# Varying a nanobody against sporulation protein YqfC

The target is sporulation protein YqfC from an unclassified Anaerotignum.

Target sequence: MDLRRGVTEALDLPKEIMLDLPLISLTGREEITVENHKGILTYGEESIRVGTKVGTLCIRGQDLGLKQLTGDALVITGKLIAIEFLT

Starting nanobody, numbered sequentially along its chain: QVQLAESGGGLVQPGGSLRLSCSASGGTSSIITMGWYRQAPGKQRELVASILNSDSSVTNYADSVKGRFTISRDNVEKRVYLEMNNLKPEDTAVYYCNARSGRTRYWGQGTQVTVSS

Folding the sequences together gives this model.
Amino acid sequence: MDLRRGVTEALDLPKEIMLDLPLISLTGREEITVENHKGILTYGEESIRVGTKVGTLCIRGQDLGLKQLTGDALVITGKLIAIEFLT
Amino acid sequence: QVQLAESGGGLVQPGGSLRLSCSASGGTSSIITMGWYRQAPGKQRELVASILNSDSSVTNYADSVKGRFTISRDNVEKRVYLEMNNLKPEDTAVYYCNARSGRTRYWGQGTQVTVSS
Repeated sequence: MDLRRGVTEALDLPKEIMLDLPLISLTGREEITVENHKGILTYGEESIRVGTKVGTLCIRGQDLGLKQLTGDALVITGKLIAIEFLT
Repeated sequence: QVQLAESGGGLVQPGGSLRLSCSASGGTSSIITMGWYRQAPGKQRELVASILNSDSSVTNYADSVKGRFTISRDNVEKRVYLEMNNLKPEDTAVYYCNARSGRTRYWGQGTQVTVSS
């Protein structure tokens, strides 16, 4: 099954809501992708804070780096330790 | 392959100022952040300042340099600058330009900054 068909079936929710929510994907503990982000608020090698519609996302780890930053998608690399929403 | 060249180091008295410059060449389109690290004799290399290439208002500074150092960039020439004001003897180090894309780091050869009375 290709990813496109899986995404289509997962869009049972109203499309407006799905497009506004941050979509967070992990590849092991090595990479995190955040879609529908509202930009980077702070960044450092041990933590990165990302704005989202539902709050500030804090990604903690070691040797964190930014691999991609586009209007819709943000890719962070490093040794991931924790992911949390602040407040 | 990205290549980085630093300039602007030198000898300065305490309270003085220096401006470091770094130019990037080669395949620079993949670079997401640029910045400066420094290493004093017998110490580990430490971050001084970094700046996001896509939004120059997103910066990061070491606590020891906040309020004294300013990082900036020139998108047209692919350059990053470090304005160092109110320099102190503890700022003495080799300063390295750095560029990053994810796990990939590129380093310049370094430029010596010496602050001595």

Nothing here was measured: every structure and every effect on binding is a model's prediction.

## 1. T33I

Thr33, in the binder's CDR1 loop, rests against the target's Tyr43. After T33I, predicted affinity is sharply reduced, and the starting design remains the incumbent, the best design so far. The model cannot place the variant reliably on the target. The larger side chain may be hard to accommodate in this particular sequence background.

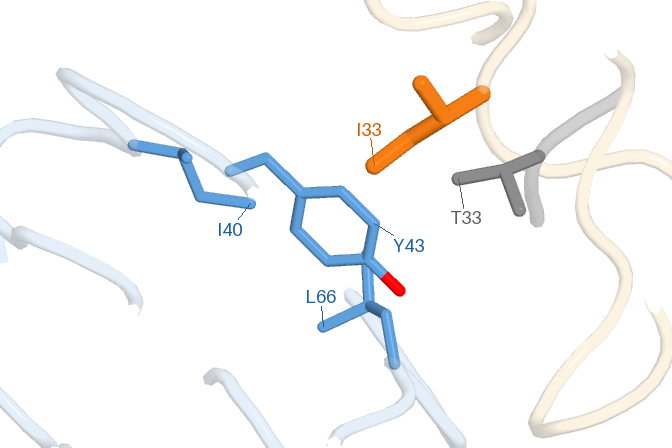
T33I beside target Ile40, Tyr43 and Leu66, with the old side chain gray, the new one orange and target residues blue. Each close-up shows one of several predicted models, with close polar atoms joined by dashes; the description keeps to bonds found in a majority of the models.

## 2. V58I

In CDR2, binder Val58 touches target Ile40. Provided V58I is present, the binder's hold is expected to tighten, and this variant becomes the incumbent. Ile58 keeps the same partner, and its extra carbon probably fills the space between the hydrophobic side chains more completely.

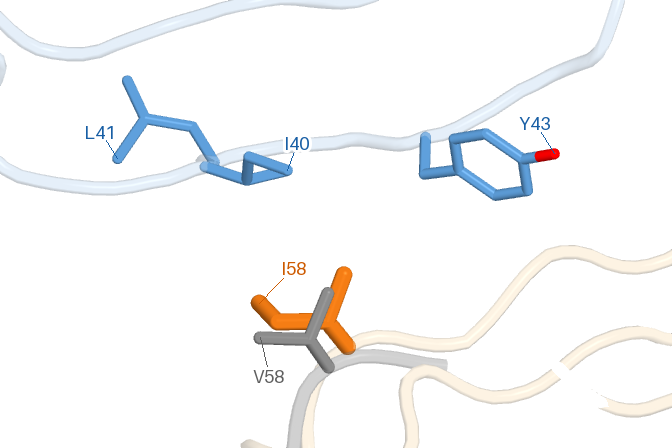
V58I with target Ile40, Leu41 and Tyr43.

## 3. R100H

Binder Arg100, in CDR3, forms salt bridges with target Glu45 and Asp63 and hydrogen bonds to the backbone of Asp63 and Leu64. In the model, the R100H variant looks like a far worse binder than the incumbent and is discarded. No dependable complex emerges. Histidine is shorter and mostly neutral, so it probably cannot sustain arginine's polar network.

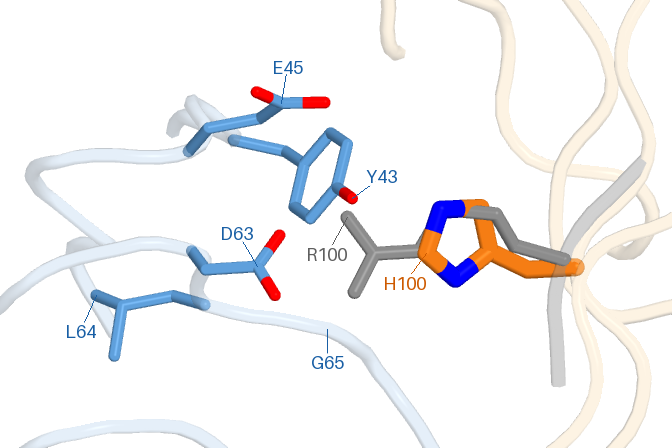
R100H laid onto the earlier design's pose, near target Tyr43, Glu45, Asp63 and Leu64.

## 4. T33V and R105H

These substitutions replace binder Thr33, which touches target Tyr43, and CDR3's Arg105, which pairs with target Glu45 and Asp63. The variant is predicted to associate much less readily than the incumbent, and neither change is kept. Its placement is uncertain. Losing a positive charge beside the acidic residues is a plausible cause, but the effect of Val33 cannot be separated from it.

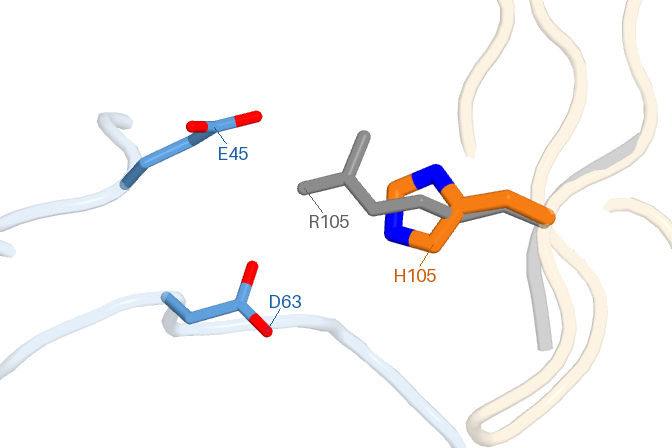
R105H superimposed on the earlier pose, with target Glu45 and Asp63.

## 5. L52F and R105Q

Binder Leu52, in CDR2, lies against target Leu69, while binder Arg105 bridges to the acidic pair. Together, L52F and R105Q leave a much weaker predicted binder, so the incumbent stands. The model settles on no clear arrangement. The aromatic ring may crowd the interface, neutral glutamine cannot form salt bridges, and either could account for the loss.

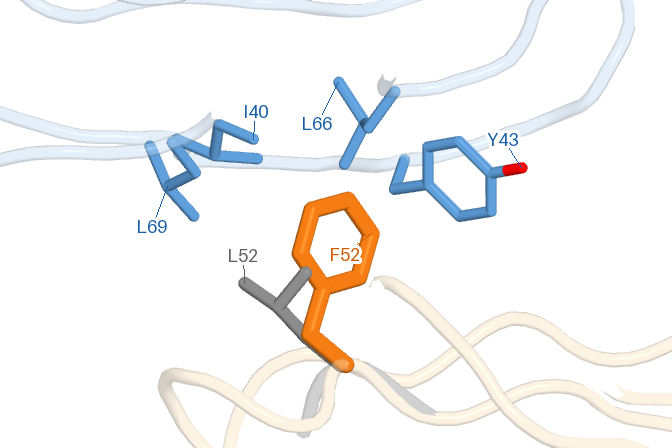
L52F overlaid on the earlier pose, among target Ile40, Tyr43, Leu66 and Leu69.

## 6. I32T

Ile32, in the binder's CDR1, contacts Leu66 and Lys67 on a target strand. For I32T, the model expects binding to rise, and the substitution joins V58I in the incumbent.

Thr32 still touches Leu66 and now hydrogen bonds to its backbone, which likely outweighs the lost Lys67 contact. The interface also adjusts elsewhere: binder Leu52 trades target Leu69 for Tyr43, and binder Asn60 loses its hydrogen bond to the Tyr43 backbone.

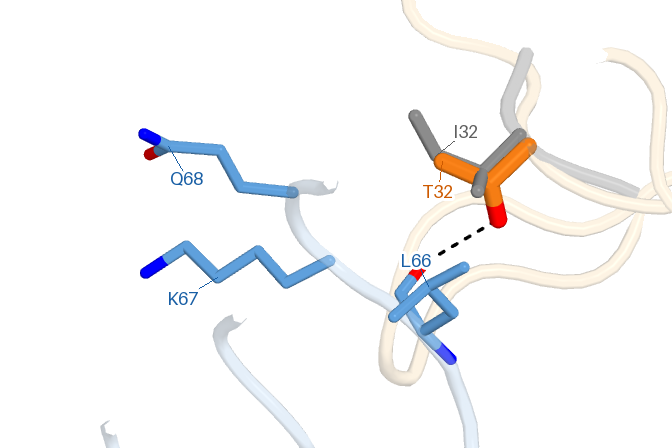
I32T beside target Leu66, Lys67 and Gln68.

## 7. L52E

Binder Leu52 now sits against target Ile40 and Tyr43. After L52E, computed affinity is greatly reduced, and leucine stays. The variant has no trustworthy bound structure. A carboxylate here would probably have to shed water against a largely nonpolar surface, with no positive partner to repay the cost.

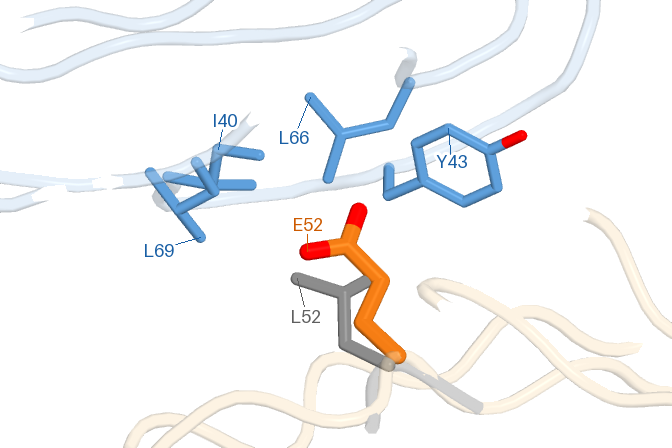
L52E laid onto the earlier pose, with target Ile40, Tyr43, Leu66 and Leu69.

## 8. T32E and L52M

Binder Thr32 bonds to the backbone of target Leu66, and binder Leu52 contacts target Ile40 and Tyr43. With T32E and L52M present, the binder's hold is predicted to loosen greatly, and both are dropped. No reliable contacts can be read. Glutamate lacks threonine's short-range hydroxyl, and flexible methionine may fit less snugly than leucine, but their shares of the loss are unknown.

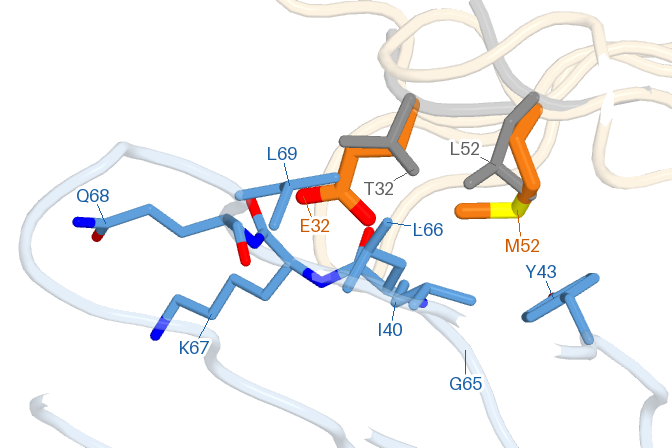
T32E and L52M superimposed on the earlier pose, near target Ile40, Tyr43, Leu66 and Lys67.

## 9. R105D

This substitution reverses the charge of binder Arg105, the partner of target Glu45 and Asp63. As modelled, the R105D variant looks far worse than the incumbent and is set aside. Its binding geometry is unresolved, but repulsion between carboxylates is a likely cause. A need for positive charge here would also fit the variants carrying histidine and glutamine.

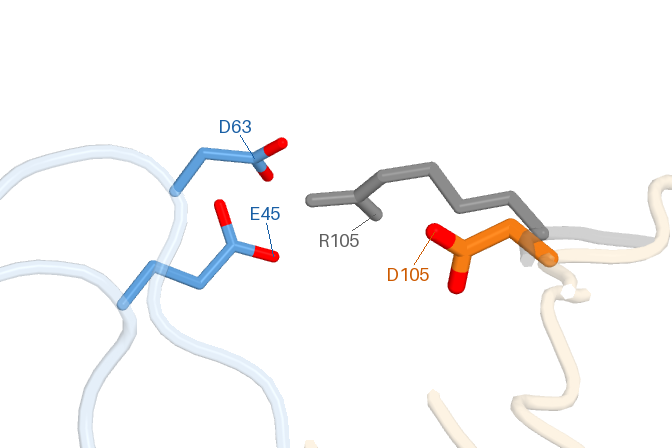
R105D overlaid on the earlier pose, beside target Glu45 and Asp63.

## 10. G102L and R103S

In the binder's CDR3, Gly102 makes a backbone-to-backbone hydrogen bond with target Leu66. Its neighbour Arg103 forms a salt bridge with target Glu30, bonds to the backbone of Glu30 and Gly78, and lies against Thr77 and Gly78.

With G102L and R103S, the variant is expected to associate far less readily than the incumbent, which is retained. No convincing complex is found. Leucine may obstruct the close approach of the backbones, though this variant alone cannot assign the blame.

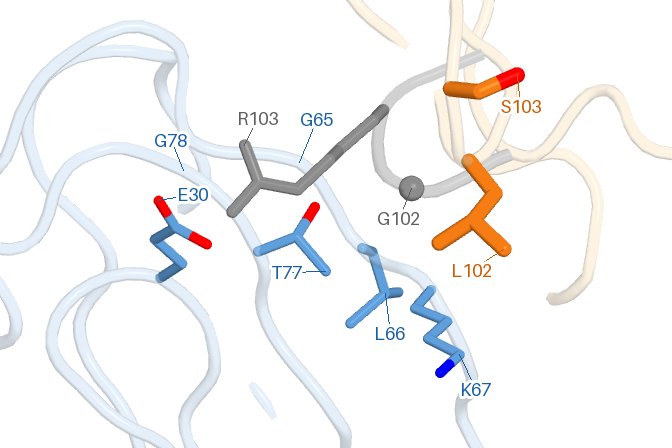
G102L and R103S with target Glu30, Leu66, Lys67, Thr77 and Gly78.

## 11. L52P

Proline replaces binder Leu52, which leans on target Ile40 and Tyr43. L52P leaves the nanobody a much weaker binder in the prediction and is not carried forward. The model cannot position it with confidence. Proline has less reach, lacks an amide hydrogen and restricts the backbone, so it may both remove packing and distort CDR2.

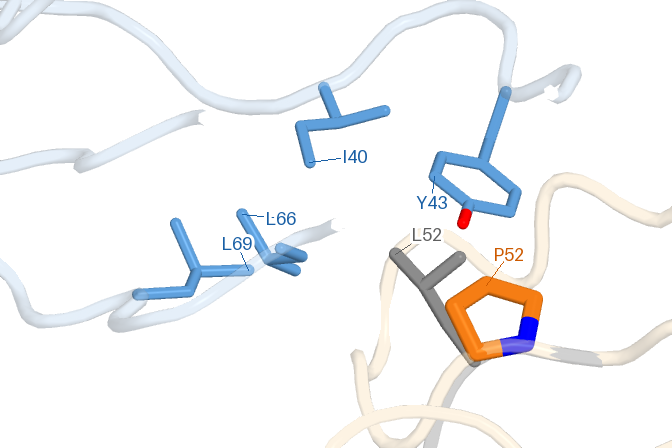
L52P placed on the earlier pose, near target Ile40, Tyr43, Leu66 and Leu69.

## 12. R100Y

Binder Arg100 engages target Glu45, Asp63 and the nearby backbone. For R100Y, the model expects binding to fall steeply, so arginine stays. The bound arrangement is uncertain. Tyrosine is large and can hydrogen bond but carries no charge, which suggests, as histidine did, that this site depends on arginine's charged, flexible side chain.

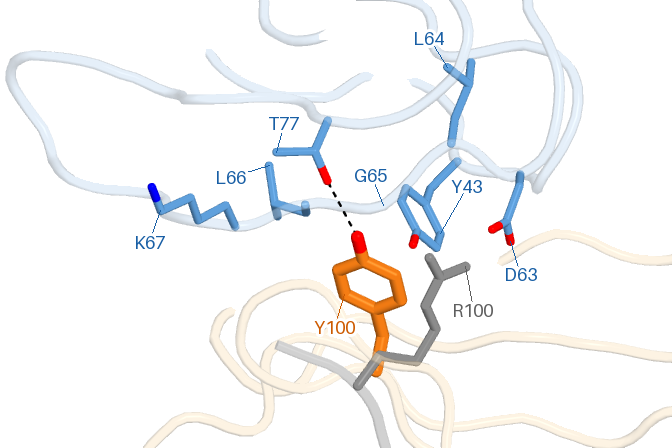
R100Y among target Tyr43, Asp63, Leu64 and Leu66.

## 13. G102V

Binder Gly102, whose backbone pairs with that of target Leu66, now changes alone. Predicted affinity after G102V is much reduced, and the incumbent is unchanged. The model offers no secure placement. Valine branches close to the main chain and may be unable to adopt the conformation, or fit the space, available to glycine.

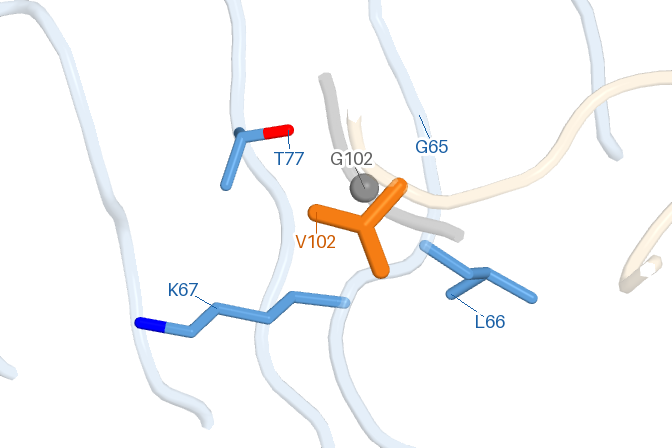
G102V beside target Gly65, Leu66, Lys67 and Thr77.

## 14. G102A

Alanine adds only a methyl group to binder Gly102, at the same backbone link to target Leu66. With G102A present, the modelled hold loosens severely, and glycine is kept.

The backbone bond survives, Ala102 touches target Lys67, and binder Leu52 gains contact with Leu66. However, binder Arg103 loses its hydrogen bond and packing with target Gly78. These changes do not readily explain so large a loss. Taken with the valine result, it suggests that the loop needs glycine's small size or backbone freedom.

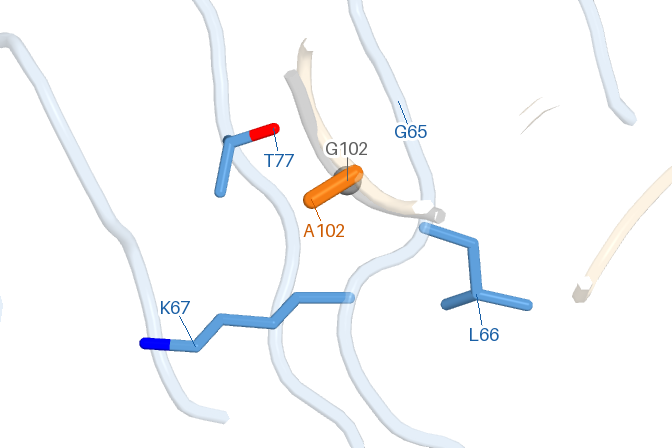
G102A with target Gly65, Leu66, Lys67 and Thr77.

## 15. T33I and S101N

Binder Thr33 rests on target Tyr43, while Ser101 in CDR3 only grazes target Leu66. The variant with T33I and S101N looks like a better binder in the model and becomes the incumbent.

Ile33 spans target Tyr43, Gly65 and Leu66, whereas Asn101 merely brushes Leu66 and Lys67. Binder Leu52 also reaches Leu66, and binder Arg100 gains a hydrogen bond to Tyr43. Broader hydrophobic packing is a plausible benefit, yet T33I alone fared very poorly in the starting design. Its value may depend on Asn101 or on the earlier I32T and V58I, so neither new substitution can take sole credit.

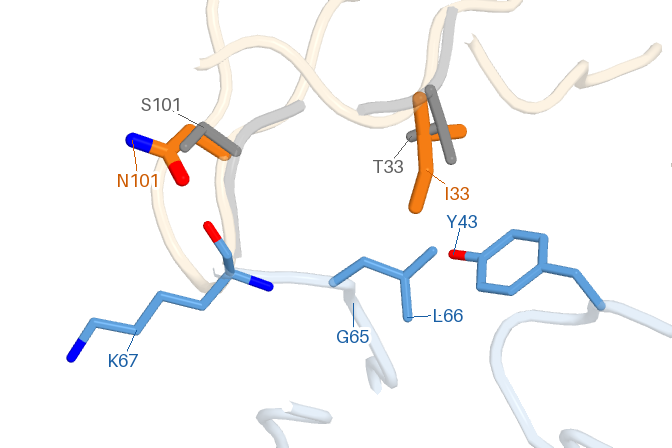
T33I and S101N near target Tyr43, Gly65, Leu66 and Lys67.

## 16. R103S

Binder Arg103 contacts target Glu30, Thr77 and Gly78 through packing, backbone hydrogen bonds and charge pairing. The R103S variant is predicted to associate about as readily as the incumbent, which keeps its place.

Ser103 gives up those contacts and instead hydrogen bonds through its backbone to Thr77. Arginine's interactions apparently bring little net benefit, perhaps because water competes for them. This also points to G102L as the likelier source of the loss in variant 10.

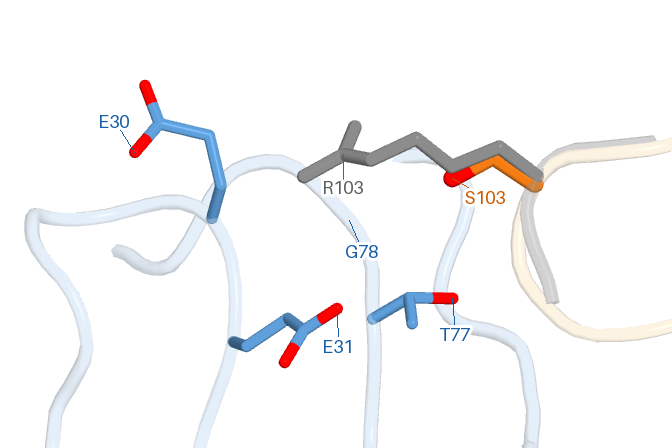
R103S with target Glu30, Glu31, Thr77 and Gly78.

## 17. T32V

Binder Thr32 touches target Leu66 and hydrogen bonds to its backbone. T32V leaves a weaker predicted binder, so threonine is retained. Val32 preserves the packing but loses the hydrogen bond, and binder Arg103 no longer packs against target Glu30. Because valine has nearly the same shape as threonine, the comparison suggests that the hydroxyl itself matters.

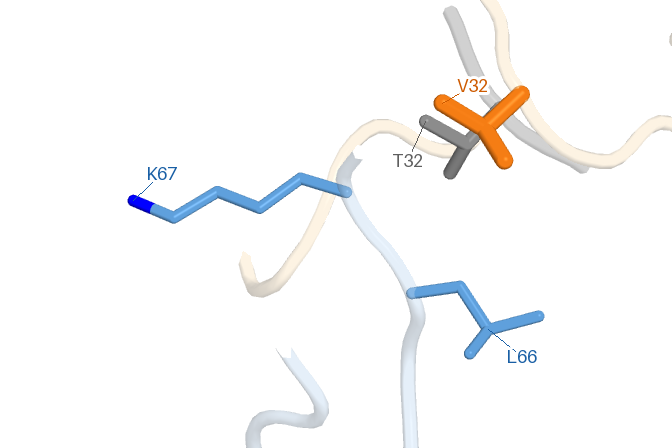
T32V beside target Leu66 and Lys67.

## The resulting design and what the target favors

The best design is variant 15, which carries I32T, T33I, V58I and S101N. It is predicted to bind far better than the starting nanobody, and its interface is modelled with confidence.

Final sequence: QVQLAESGGGLVQPGGSLRLSCSASGGTSSITIMGWYRQAPGKQRELVASILNSDSSITNYADSVKGRFTISRDNVEKRVYLEMNNLKPEDTAVYYCNARNGRTRYWGQGTQVTVSS

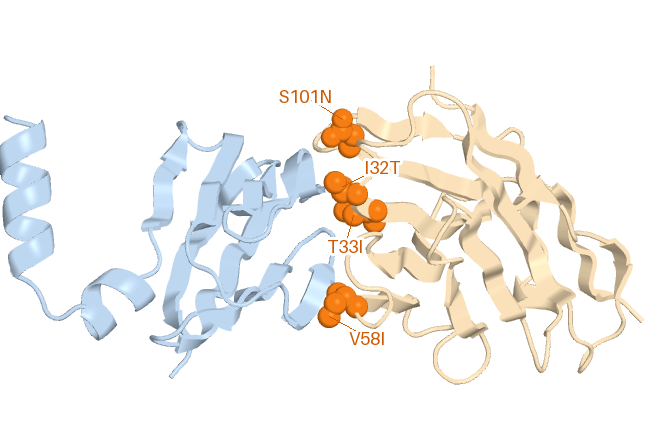
The whole final complex, with the target pale blue, the binder pale orange and side chains that differ from the start as orange spheres.

The predictions favor arginine at binder positions 100 and 105, facing target Glu45 and Asp63. Every variant that removes either charge fares much worse. Arg103, despite its extensive contacts, can give way to serine with little predicted change.

Along the target's Leu66 strand, they favor small residues that can bond to its backbone: threonine at binder position 32 and glycine at 102. Over target Ile40, Tyr43 and Leu66, they favor branched hydrophobic side chains, namely Leu52, Ile58 and Ile33, although Ile33 is supported only alongside Thr32, Ile58 and Asn101.

The changes to avoid, on these predictions, are neutral or acidic replacements for Arg100 and Arg105, glutamate or proline at 52, loss of the hydroxyl at 32, and even a methyl side chain at 102.